# Mutating a minibinder against an Acinetobacter DUF4468 protein

The binder covered a surface of β-strands and neighbouring helices on a DUF4468 domain-containing protein from Acinetobacter, where aromatic and aliphatic side chains lay among charged ones. It was a 66-residue minibinder that met this surface mainly through its first and second helices. Every structure and binding outcome described here was predicted by computation, and none was measured.

Target sequence: MKKLVLVVFCALSSLSLQAQEEPLTSTQKEQPTIYELTDSNSTTLLMNRTSKYTHLKVDKKTYYSDDAIEADLKKWWVTCYKKPFDNKKVCSMHSGDLSVFLINGKYSVDVGNDHYPNTKAGLRIDNGSAIYGYEGEIPNPLNVIEKLKKGKTAYTRYQEWPYTYDVDNEIDLSRFSEHFNKMLKQYKEL

Starting binder: MSEEKKDAMKEEGRLLLADLKSVLRRAIEEGGEDEEEVEKLLRRQAKVIQRRAGMTDEEVEAVLRQ

Structure prediction before any mutation:
Amino acid sequence: MKKLVLVVFCALSSLSLQAQEEPLTSTQKEQPTIYELTDSNSTTLLMNRTSKYTHLKVDKKTYYSDDAIEADLKKWWVTCYKKPFDNKKVCSMHSGDLSVFLINGKYSVDVGNDHYPNTKAGLRIDNGSAIYGYEGEIPNPLNVIEKLKKGKTAYTRYQEWPYTYDVDNEIDLSRFSEHFNKMLKQYKEL
Amino acid sequence: MSEEKKDAMKEEGRLLLADLKSVLRRAIEEGGEDEEEVEKLLRRQAKVIQRRAGMTDEEVEAVLRQ
């Protein structure tokens, strides 16, 4: 009998990646590539890219759970890497349809992917006014990032090619600052 | 979204797929899990990652083959 909730995200570009639910000695450093999703009635997969330990419990009847996968996609995902040819540093963090990029020193905030051409995506933070961006690129990214750090909930809207209807998402910002600072730390260490 | 940002999302997807494949391979080899059921799980999870990263079927298959 197997139950598998797989969460694999972030920090693959980190130098060292480790996590395990069993006690580990201090000789292995924890890194942010470890991830798992838990709900009240599921056993979760704990992954650690750099660890020799992998805890895997799989329940055949539940490891296709869309709810667990969808909840996992709503968590913040941070990935950083450096392009070998020109040493360009690339970091991104994502939750649902909301993305923050730090590429070669430049920040950006994007909503959605694969946009219907010539449409504007929207971002609203708490009760604030909607901010619109051409094909998902939200203007004034530094100011928007400061609002995201202080906000509780982001609301996103865009049209995904080839459809004309709105795709709406709600993003929990409670851990935005934590992950943003993690992204900055990883970026500096590239 | 610019091409550079799309490339970043695809690189994230490739890294996630590689880790997923590695973990699930170990479930078979070390955990004694049924290969057919693990393959079904891999395919389902790969579709979620593919959608998020904006990857093509060919790009996903390239990762999963190796």
């Amino acid at each position: 009998m197997k139950k598998l909730v797989l969460v694999v995200f972030c920090a693959l570009s980190s130098l060292s990646l480790q996590a395990q639910e069993e006690p580990l000695t201090s000789t292995q450093k924890e890194q942010p590539t470890i991830y798992e999703l838990t709900d009240s009635n599921s056993t979760t997969l704990l992954m650690n890219r750099t660890s020799k330990y992998t805890h895997l419990k799989v329940d055949k009847k539940t490891y296709y759970s869309d709810d667990a996968i969808e909840a996992d996609l709503k968590k913040w995902w941070v990935t950083c890497y450096k392009k070998p040819f020109d040493n360009k540093k690339v970091c991104s963090m994502h939750s649902g349809d909301l993305s923050v990029f730090l590429i070669n020193g430049k920040y950006s905030v994007d909503v959605g992917n694969d946009h219907y051409p010539n449409t504007k995506a929207g971002l609203r933070i708490d009760n604030g006014s909607a901010i619109y961006g051409y094909e998902g690129e939200i203007p004034n990214p530094l100011n928007v990032i400061e609002k995201l750090k202080k906000g509780k909930t982001a609301y996103t809207r865009y049209q995904e090619w080839p459809y004309t209807y709105d795709v709406d998402n709600e993003i929990d910002l409670s851990r935005f600052s934590e992950h943003f600072n993690k992204m900055l730390k990883q970026y500096k260490e590239l | 979204m610019s091409e550079e940002k799309k490339d970043a999302m695809k690189e994230e997807g490739r890294l996630l797929l590689a880790d997923l494949k590695s973990v699930l391979r170990r479930a078979i080899e070390e955990g004694g899990e049924d290969e057919e059921e693990v393959e079904k799980l891999l395919r389902r999870q790969a579709k979620v990652i593919q959608r998020r990263a904006g990857m093509t079927d060919e790009e996903v298959e390239a990762v999963l083959r190796q």

Each mutant was built on and compared with the template, meaning the best design up to that point.

## p.Gln45Phe

With p.Gln45Phe in helix 2, computed binding stayed about level, and the template was kept. Glutamine had rested against target Ile69, while phenylalanine touched that residue and target Tyr64. The added aromatic contact brought no evident benefit.

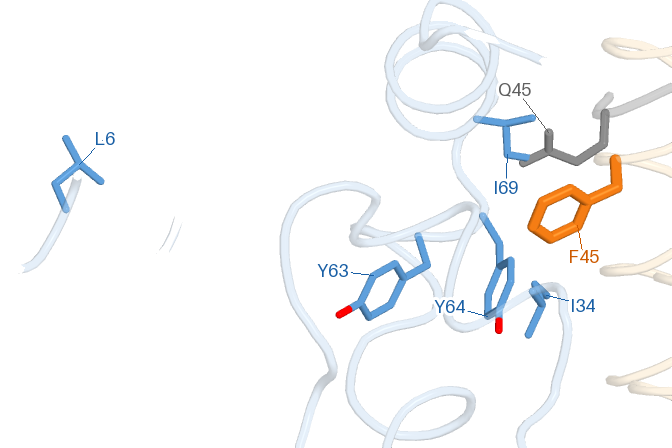
The p.Gln45Phe site, with the old side chain in gray, the new one in orange, and target residues including Tyr63, Tyr64 and Ile69 in blue. Throughout, dashed lines are the polar contacts of just the one model drawn; the text goes by what most predictions agree on, which may be fewer bonds.

## p.Glu4Asp

Predicted affinity rose with p.Glu4Asp in helix 1, and this mutant became the template. Like glutamate, aspartate formed salt bridges with target Lys83 and Lys88 and touched target Ile103. As the pose shifted, binder Asp7 gained a salt bridge to target Lys83 and the backbone of binder Ala8 hydrogen-bonded to target Tyr81, although binder Met1 lost some contacts. The shorter acid may have seated the helix more snugly against the strands.

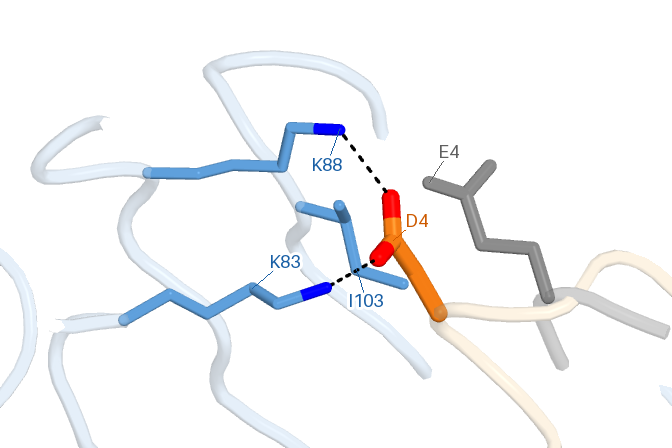
The p.Glu4Asp site with target Lys83, Lys88 and Ile103.

## p.Arg51Met

The helix 2 mutant p.Arg51Met underperformed in silico and was dropped. Arginine had lain against target Glu160 and formed a salt bridge with it, whereas methionine found no lasting partner. Losing the charge pair was the likely cost.

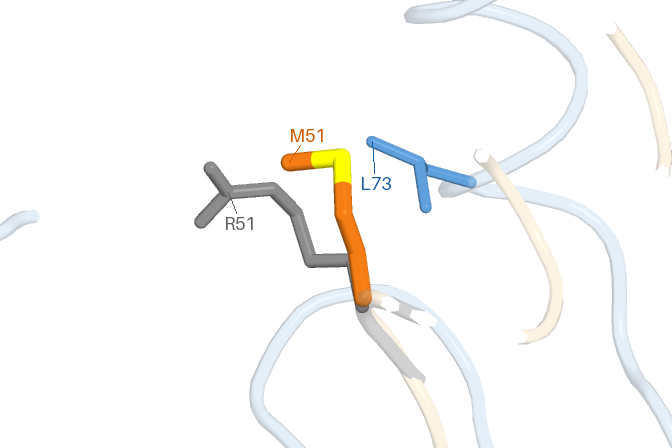
The p.Arg51Met site with target Leu73, the old binder overlaid on the new pose.

## p.Ala8Met

Computed binding went down sharply with p.Ala8Met in helix 1. Alanine had touched target Phe101 while its backbone bonded to target Tyr81. Methionine spread across target Tyr81, Val90, Cys91, Ser92 and Phe101 but lost the hydrogen bond, suggesting that its bulk held the helix off the strands.

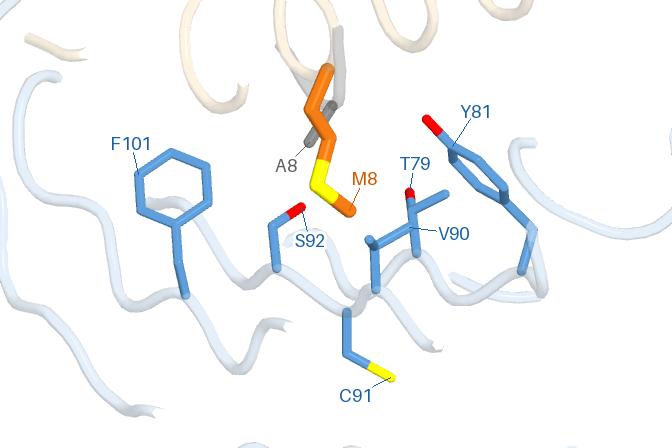
The p.Ala8Met site among target Thr79, Tyr81, Val90, Cys91, Ser92 and Phe101.

## p.Met9Thr

The p.Met9Thr mutant was predicted to bind more weakly. From helix 1, methionine had reached target Phe101 and Asn113, but threonine only grazed target His94 and Phe101. The short, branched side chain probably filled this space less well.

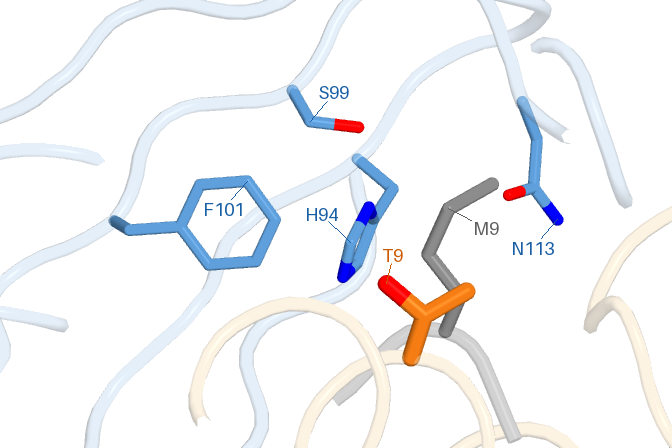
The p.Met9Thr site with target His94, Ser99, Phe101 and Asn113.

## p.Ala8Val

Predicted affinity fell with p.Ala8Val, so alanine stayed. Valine contacted target Tyr81, Val90, Ser92 and Phe101, yet the backbone hydrogen bond to Tyr81 disappeared, as it had with methionine. Even modest extra bulk seemed too much here.

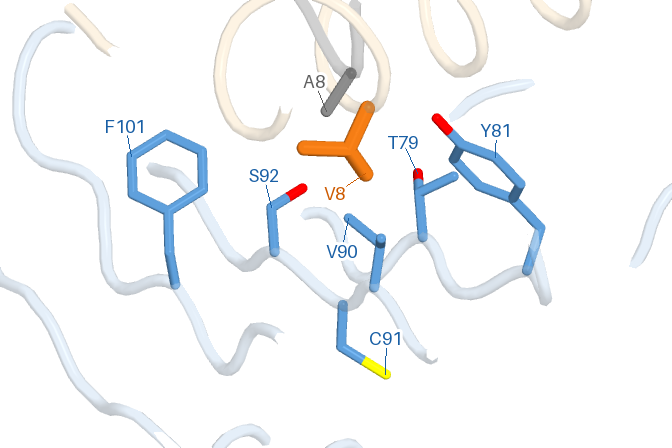
The p.Ala8Val site with target residues including Tyr81, Val90, Ser92 and Phe101.

## p.Val23Pro

Introducing p.Val23Pro in helix 1 left predicted affinity essentially unchanged, and the template stood. Valine had leaned on target Tyr64, while proline only brushed target Leu56. Binder Glu12 lost its hydrogen bond to target His94, but binder Val48 and Arg52 picked up target Ile69 and Leu73, respectively. These changes may have balanced out, despite proline's tendency to disrupt helices.

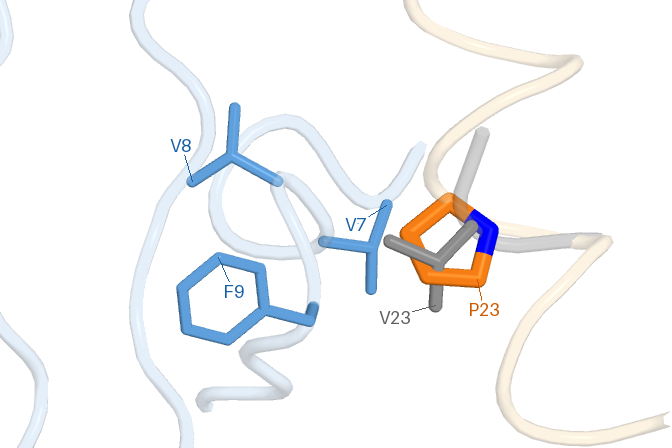
The p.Val23Pro site with target Val7, Val8 and Phe9, the old binder overlaid on the new pose.

## p.Asp7Ser

With p.Asp7Ser in helix 1, computed binding went down. The aspartate's salt bridge to target Lys83 gave way to a faint contact between serine and target Tyr81. Binder Asp4 apparently could not make up for the missing charge.

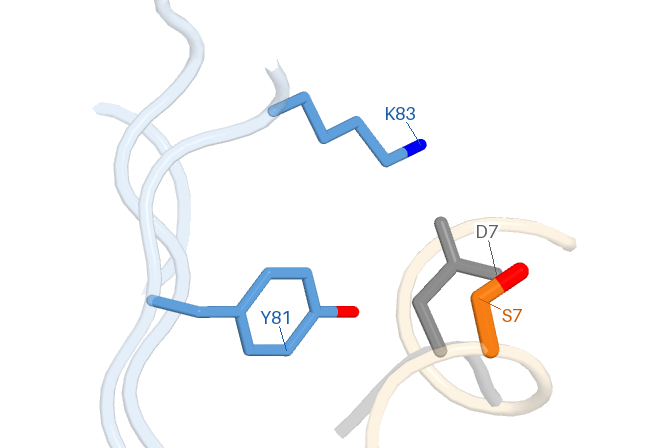
The p.Asp7Ser site beside target Tyr81 and Lys83.

## p.Met9Tyr

The p.Met9Tyr mutant underperformed the template in silico. Tyrosine kept methionine's contacts with target Phe101 and Asn113, added target His94 and hydrogen-bonded to target Ser99. However, binder Glu12 lost its bond to target His94, and binder Met1 left target Asp110. Taken with the threonine result, this suggested that flexible methionine fitted better than either a short side chain or a rigid ring.

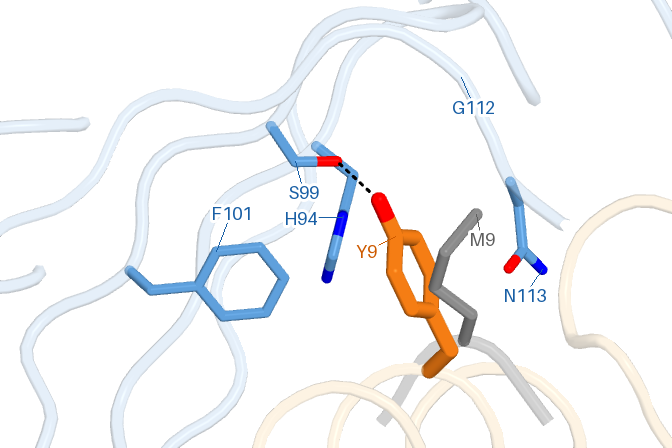
The p.Met9Tyr site with target His94, Ser99, Phe101, Gly112 and Asn113.

## p.Val23His

The p.Val23His mutant was predicted to bind more tightly and became the template, carrying p.Glu4Asp with it. Valine had sat against target Tyr64, which histidine merely skimmed in the shifted pose. The contacts did not explain the gain.

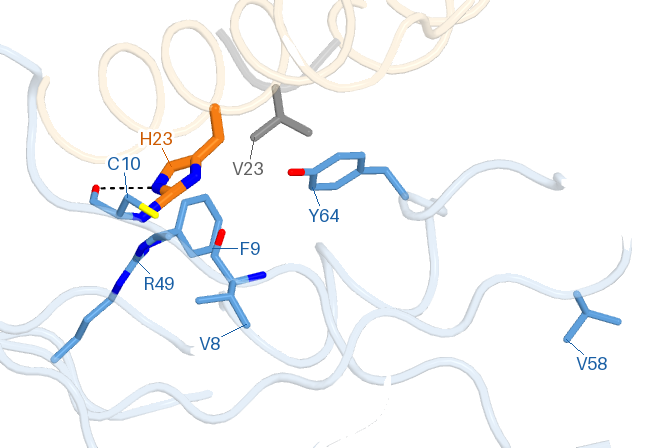
The p.Val23His site with target residues including Arg49, Val58 and Tyr64.

## p.Ala27Leu

Predicted affinity fell when p.Ala27Leu was made in helix 1. Alanine had nestled against target Tyr64, but leucine hardly met it. Binder Leu16, Leu20 and Leu41 also lost contacts with target Leu73, Ile69 and Asp66, respectively, though binder Val48 and Arg52 gained some. The larger residue may have unsettled the fit along the target's helical patch.

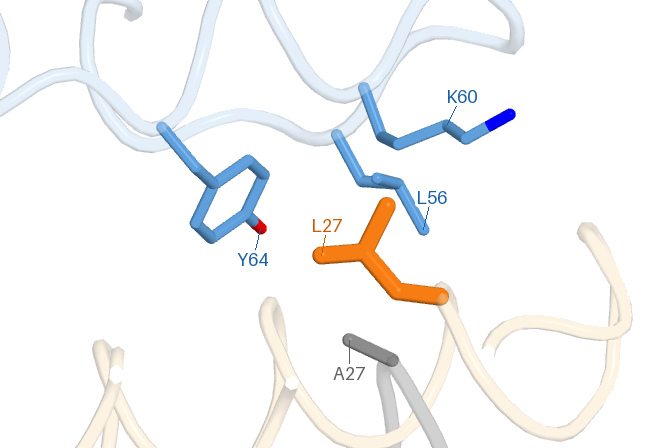
The p.Ala27Leu site with target Leu56, Lys60 and Tyr64.

## p.Asp4Ser

The p.Asp4Ser mutant was predicted to bind far more weakly. Serine still touched target Ile103, but a hydrogen bond to target Lys88 replaced the salt bridges to Lys83 and Lys88. Binder Ala8 also lost its backbone bond to target Tyr81. Shortness alone therefore seemed insufficient without the negative charge.

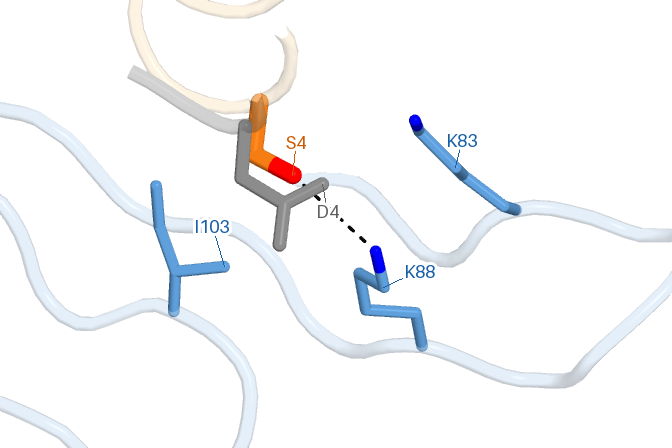
The p.Asp4Ser site with target Lys83, Lys88 and Ile103.

## p.Glu11Ala

Computed binding held roughly steady with p.Glu11Ala in helix 1, which was not carried forward. Glutamate had lain against target Thr79 and Tyr81, and alanine retained the Tyr81 contact. This acid had formed no salt bridge with the target, which may be why it was dispensable.

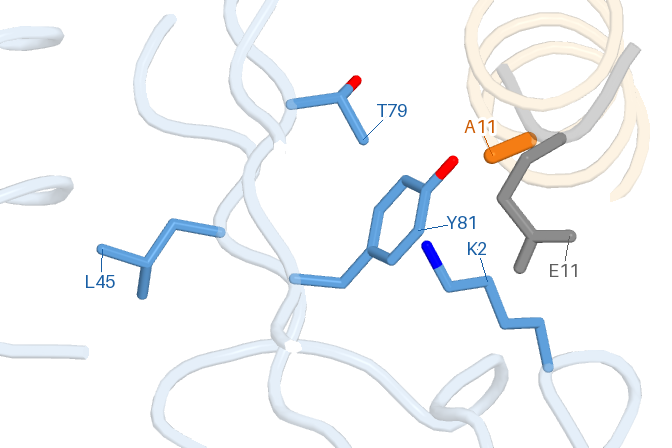
The p.Glu11Ala site with target Lys2, Leu45, Thr79 and Tyr81.

## p.Lys5Leu

With p.Lys5Leu in helix 1, predicted affinity fell steeply. Lysine had stretched along target Phe101 and formed salt bridges with target Asp110 and Glu137. The leucine mutant could not be placed reliably on the target, so its contacts were unknown, but loss of the positive charge was a plausible cause.

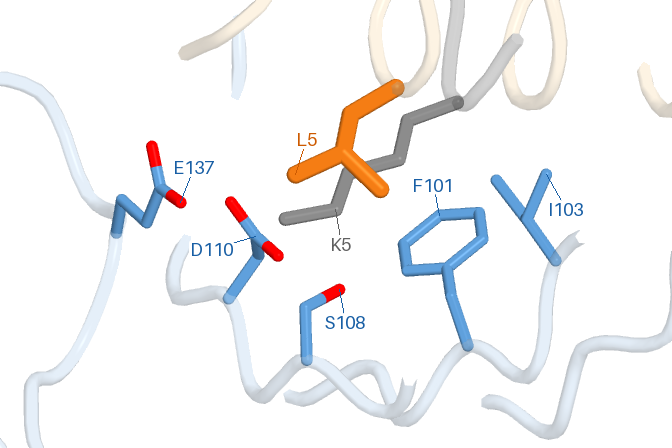
The p.Lys5Leu site with target Phe101, Ile103, Ser108, Asp110 and Glu137.

## p.Lys5Tyr

The p.Lys5Tyr mutant underperformed in silico by a wide margin, and lysine was retained. Again, no trustworthy binding arrangement emerged. An aromatic ring with a hydroxyl seemed no more able than leucine to replace the charge pairing with target Asp110 and Glu137.

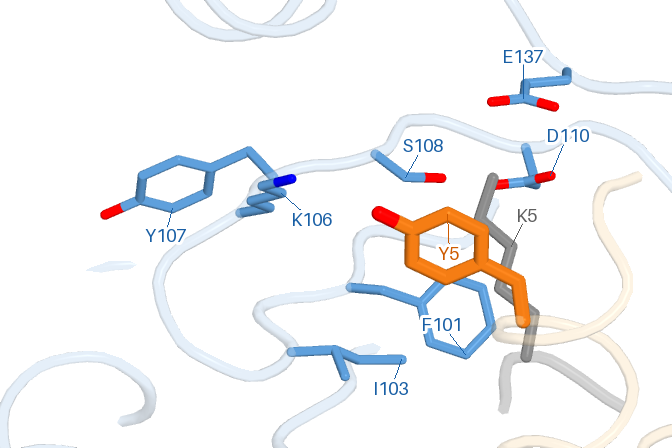
The p.Lys5Tyr site with target residues including Phe101, Ser108, Asp110 and Glu137.

## p.Ala8Trp

Computed binding went far down with p.Ala8Trp. Tryptophan contacted target Thr79, Tyr81, Val90, Ser92 and Phe101 and hydrogen-bonded to Ser92, but the binder took a different pose without alanine's backbone bond to Tyr81. As with methionine and valine, the likeliest explanation was lack of room.

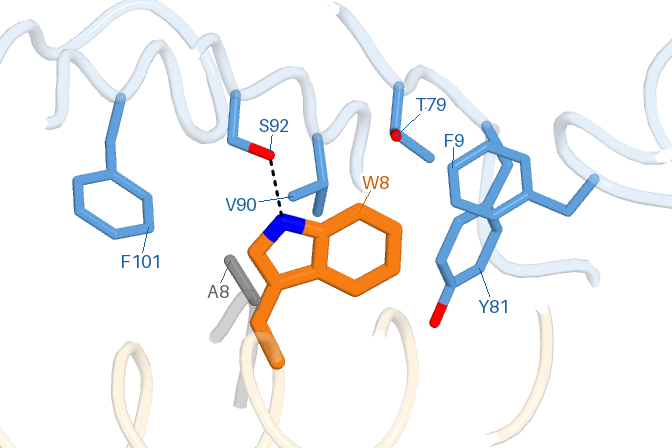
The p.Ala8Trp site with target residues including Thr79, Tyr81, Val90, Ser92 and Phe101.

## p.Glu12Phe

The helix 1 mutant p.Glu12Phe outperformed the template in silico and replaced it. Glutamate had touched target Trp77 and His94 and hydrogen-bonded to the latter. Phenylalanine gave up that bond and settled among target Leu73, Trp77, Thr79 and His94, a largely nonpolar patch that probably suited a ring better than a carboxylate. Contacts moved elsewhere too, with binder Leu15 gaining target Leu45 and binder Val48 taking over target Ile69 from binder Leu20.

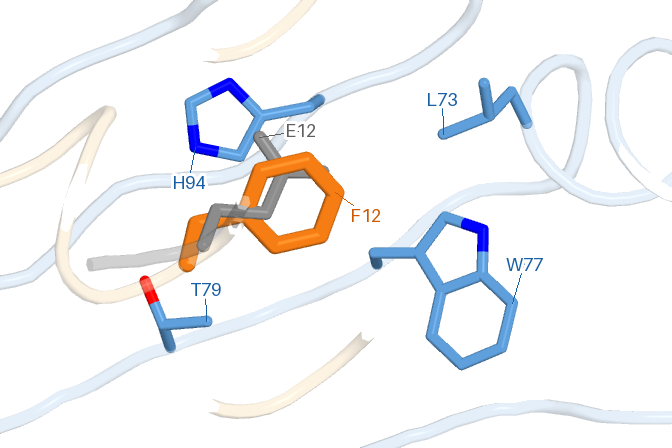
The p.Glu12Phe site among target Leu73, Trp77, Thr79 and His94.

## The resulting design

The best design was p.Glu4Asp/p.Glu12Phe/p.Val23His. It was predicted to bind far more tightly than the starting binder, and its interface was modelled with confidence.

Final binder: MSEDKKDAMKEFGRLLLADLKSHLRRAIEEGGEDEEEVEKLLRRQAKVIQRRAGMTDEEVEAVLRQ

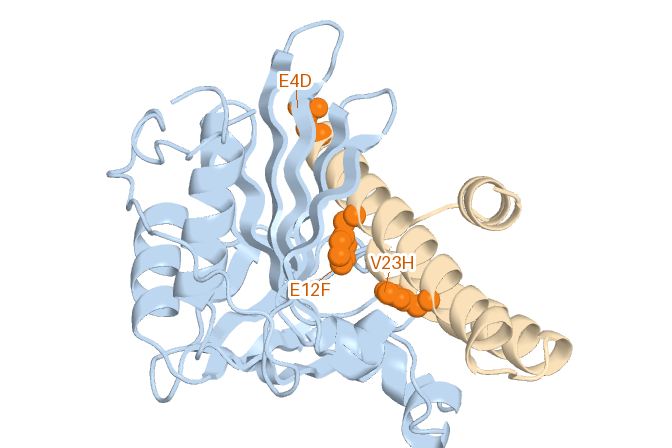
The whole final complex, with the target in pale blue, the binder in pale orange and the side chains changed by p.Glu4Asp/p.Glu12Phe/p.Val23His as orange spheres.

## What this target wanted from a binder

The predictions favored a first helix lying close against the target's strands, with its charges matched. That meant aspartate at binder position 4 for target Lys83 and Lys88, an acid at position 7 for target Lys83, and lysine at position 5 for target Asp110 and Glu137. On helix 2, they favored arginine at position 51, opposite target Glu160.

Shape mattered alongside charge. The models preferred a small alanine at binder position 8, a flexible methionine at 9, and phenylalanine at 12 for the patch around target Trp77. Near the target's helical patch, alanine was preferred to leucine at binder position 27, and histidine was favored at 23 for reasons that stayed unclear. Binder positions 11 and 45 tolerated the substitutions tried.

The predictions argued against neutralizing the salt-bridging residues at binder positions 4, 5, 7 and 51, and against enlarging the alanines at 8 and 27. They also cautioned against judging a side chain by how much it touched, since larger residues at positions 8 and 9 reached more of the target while computed binding went down.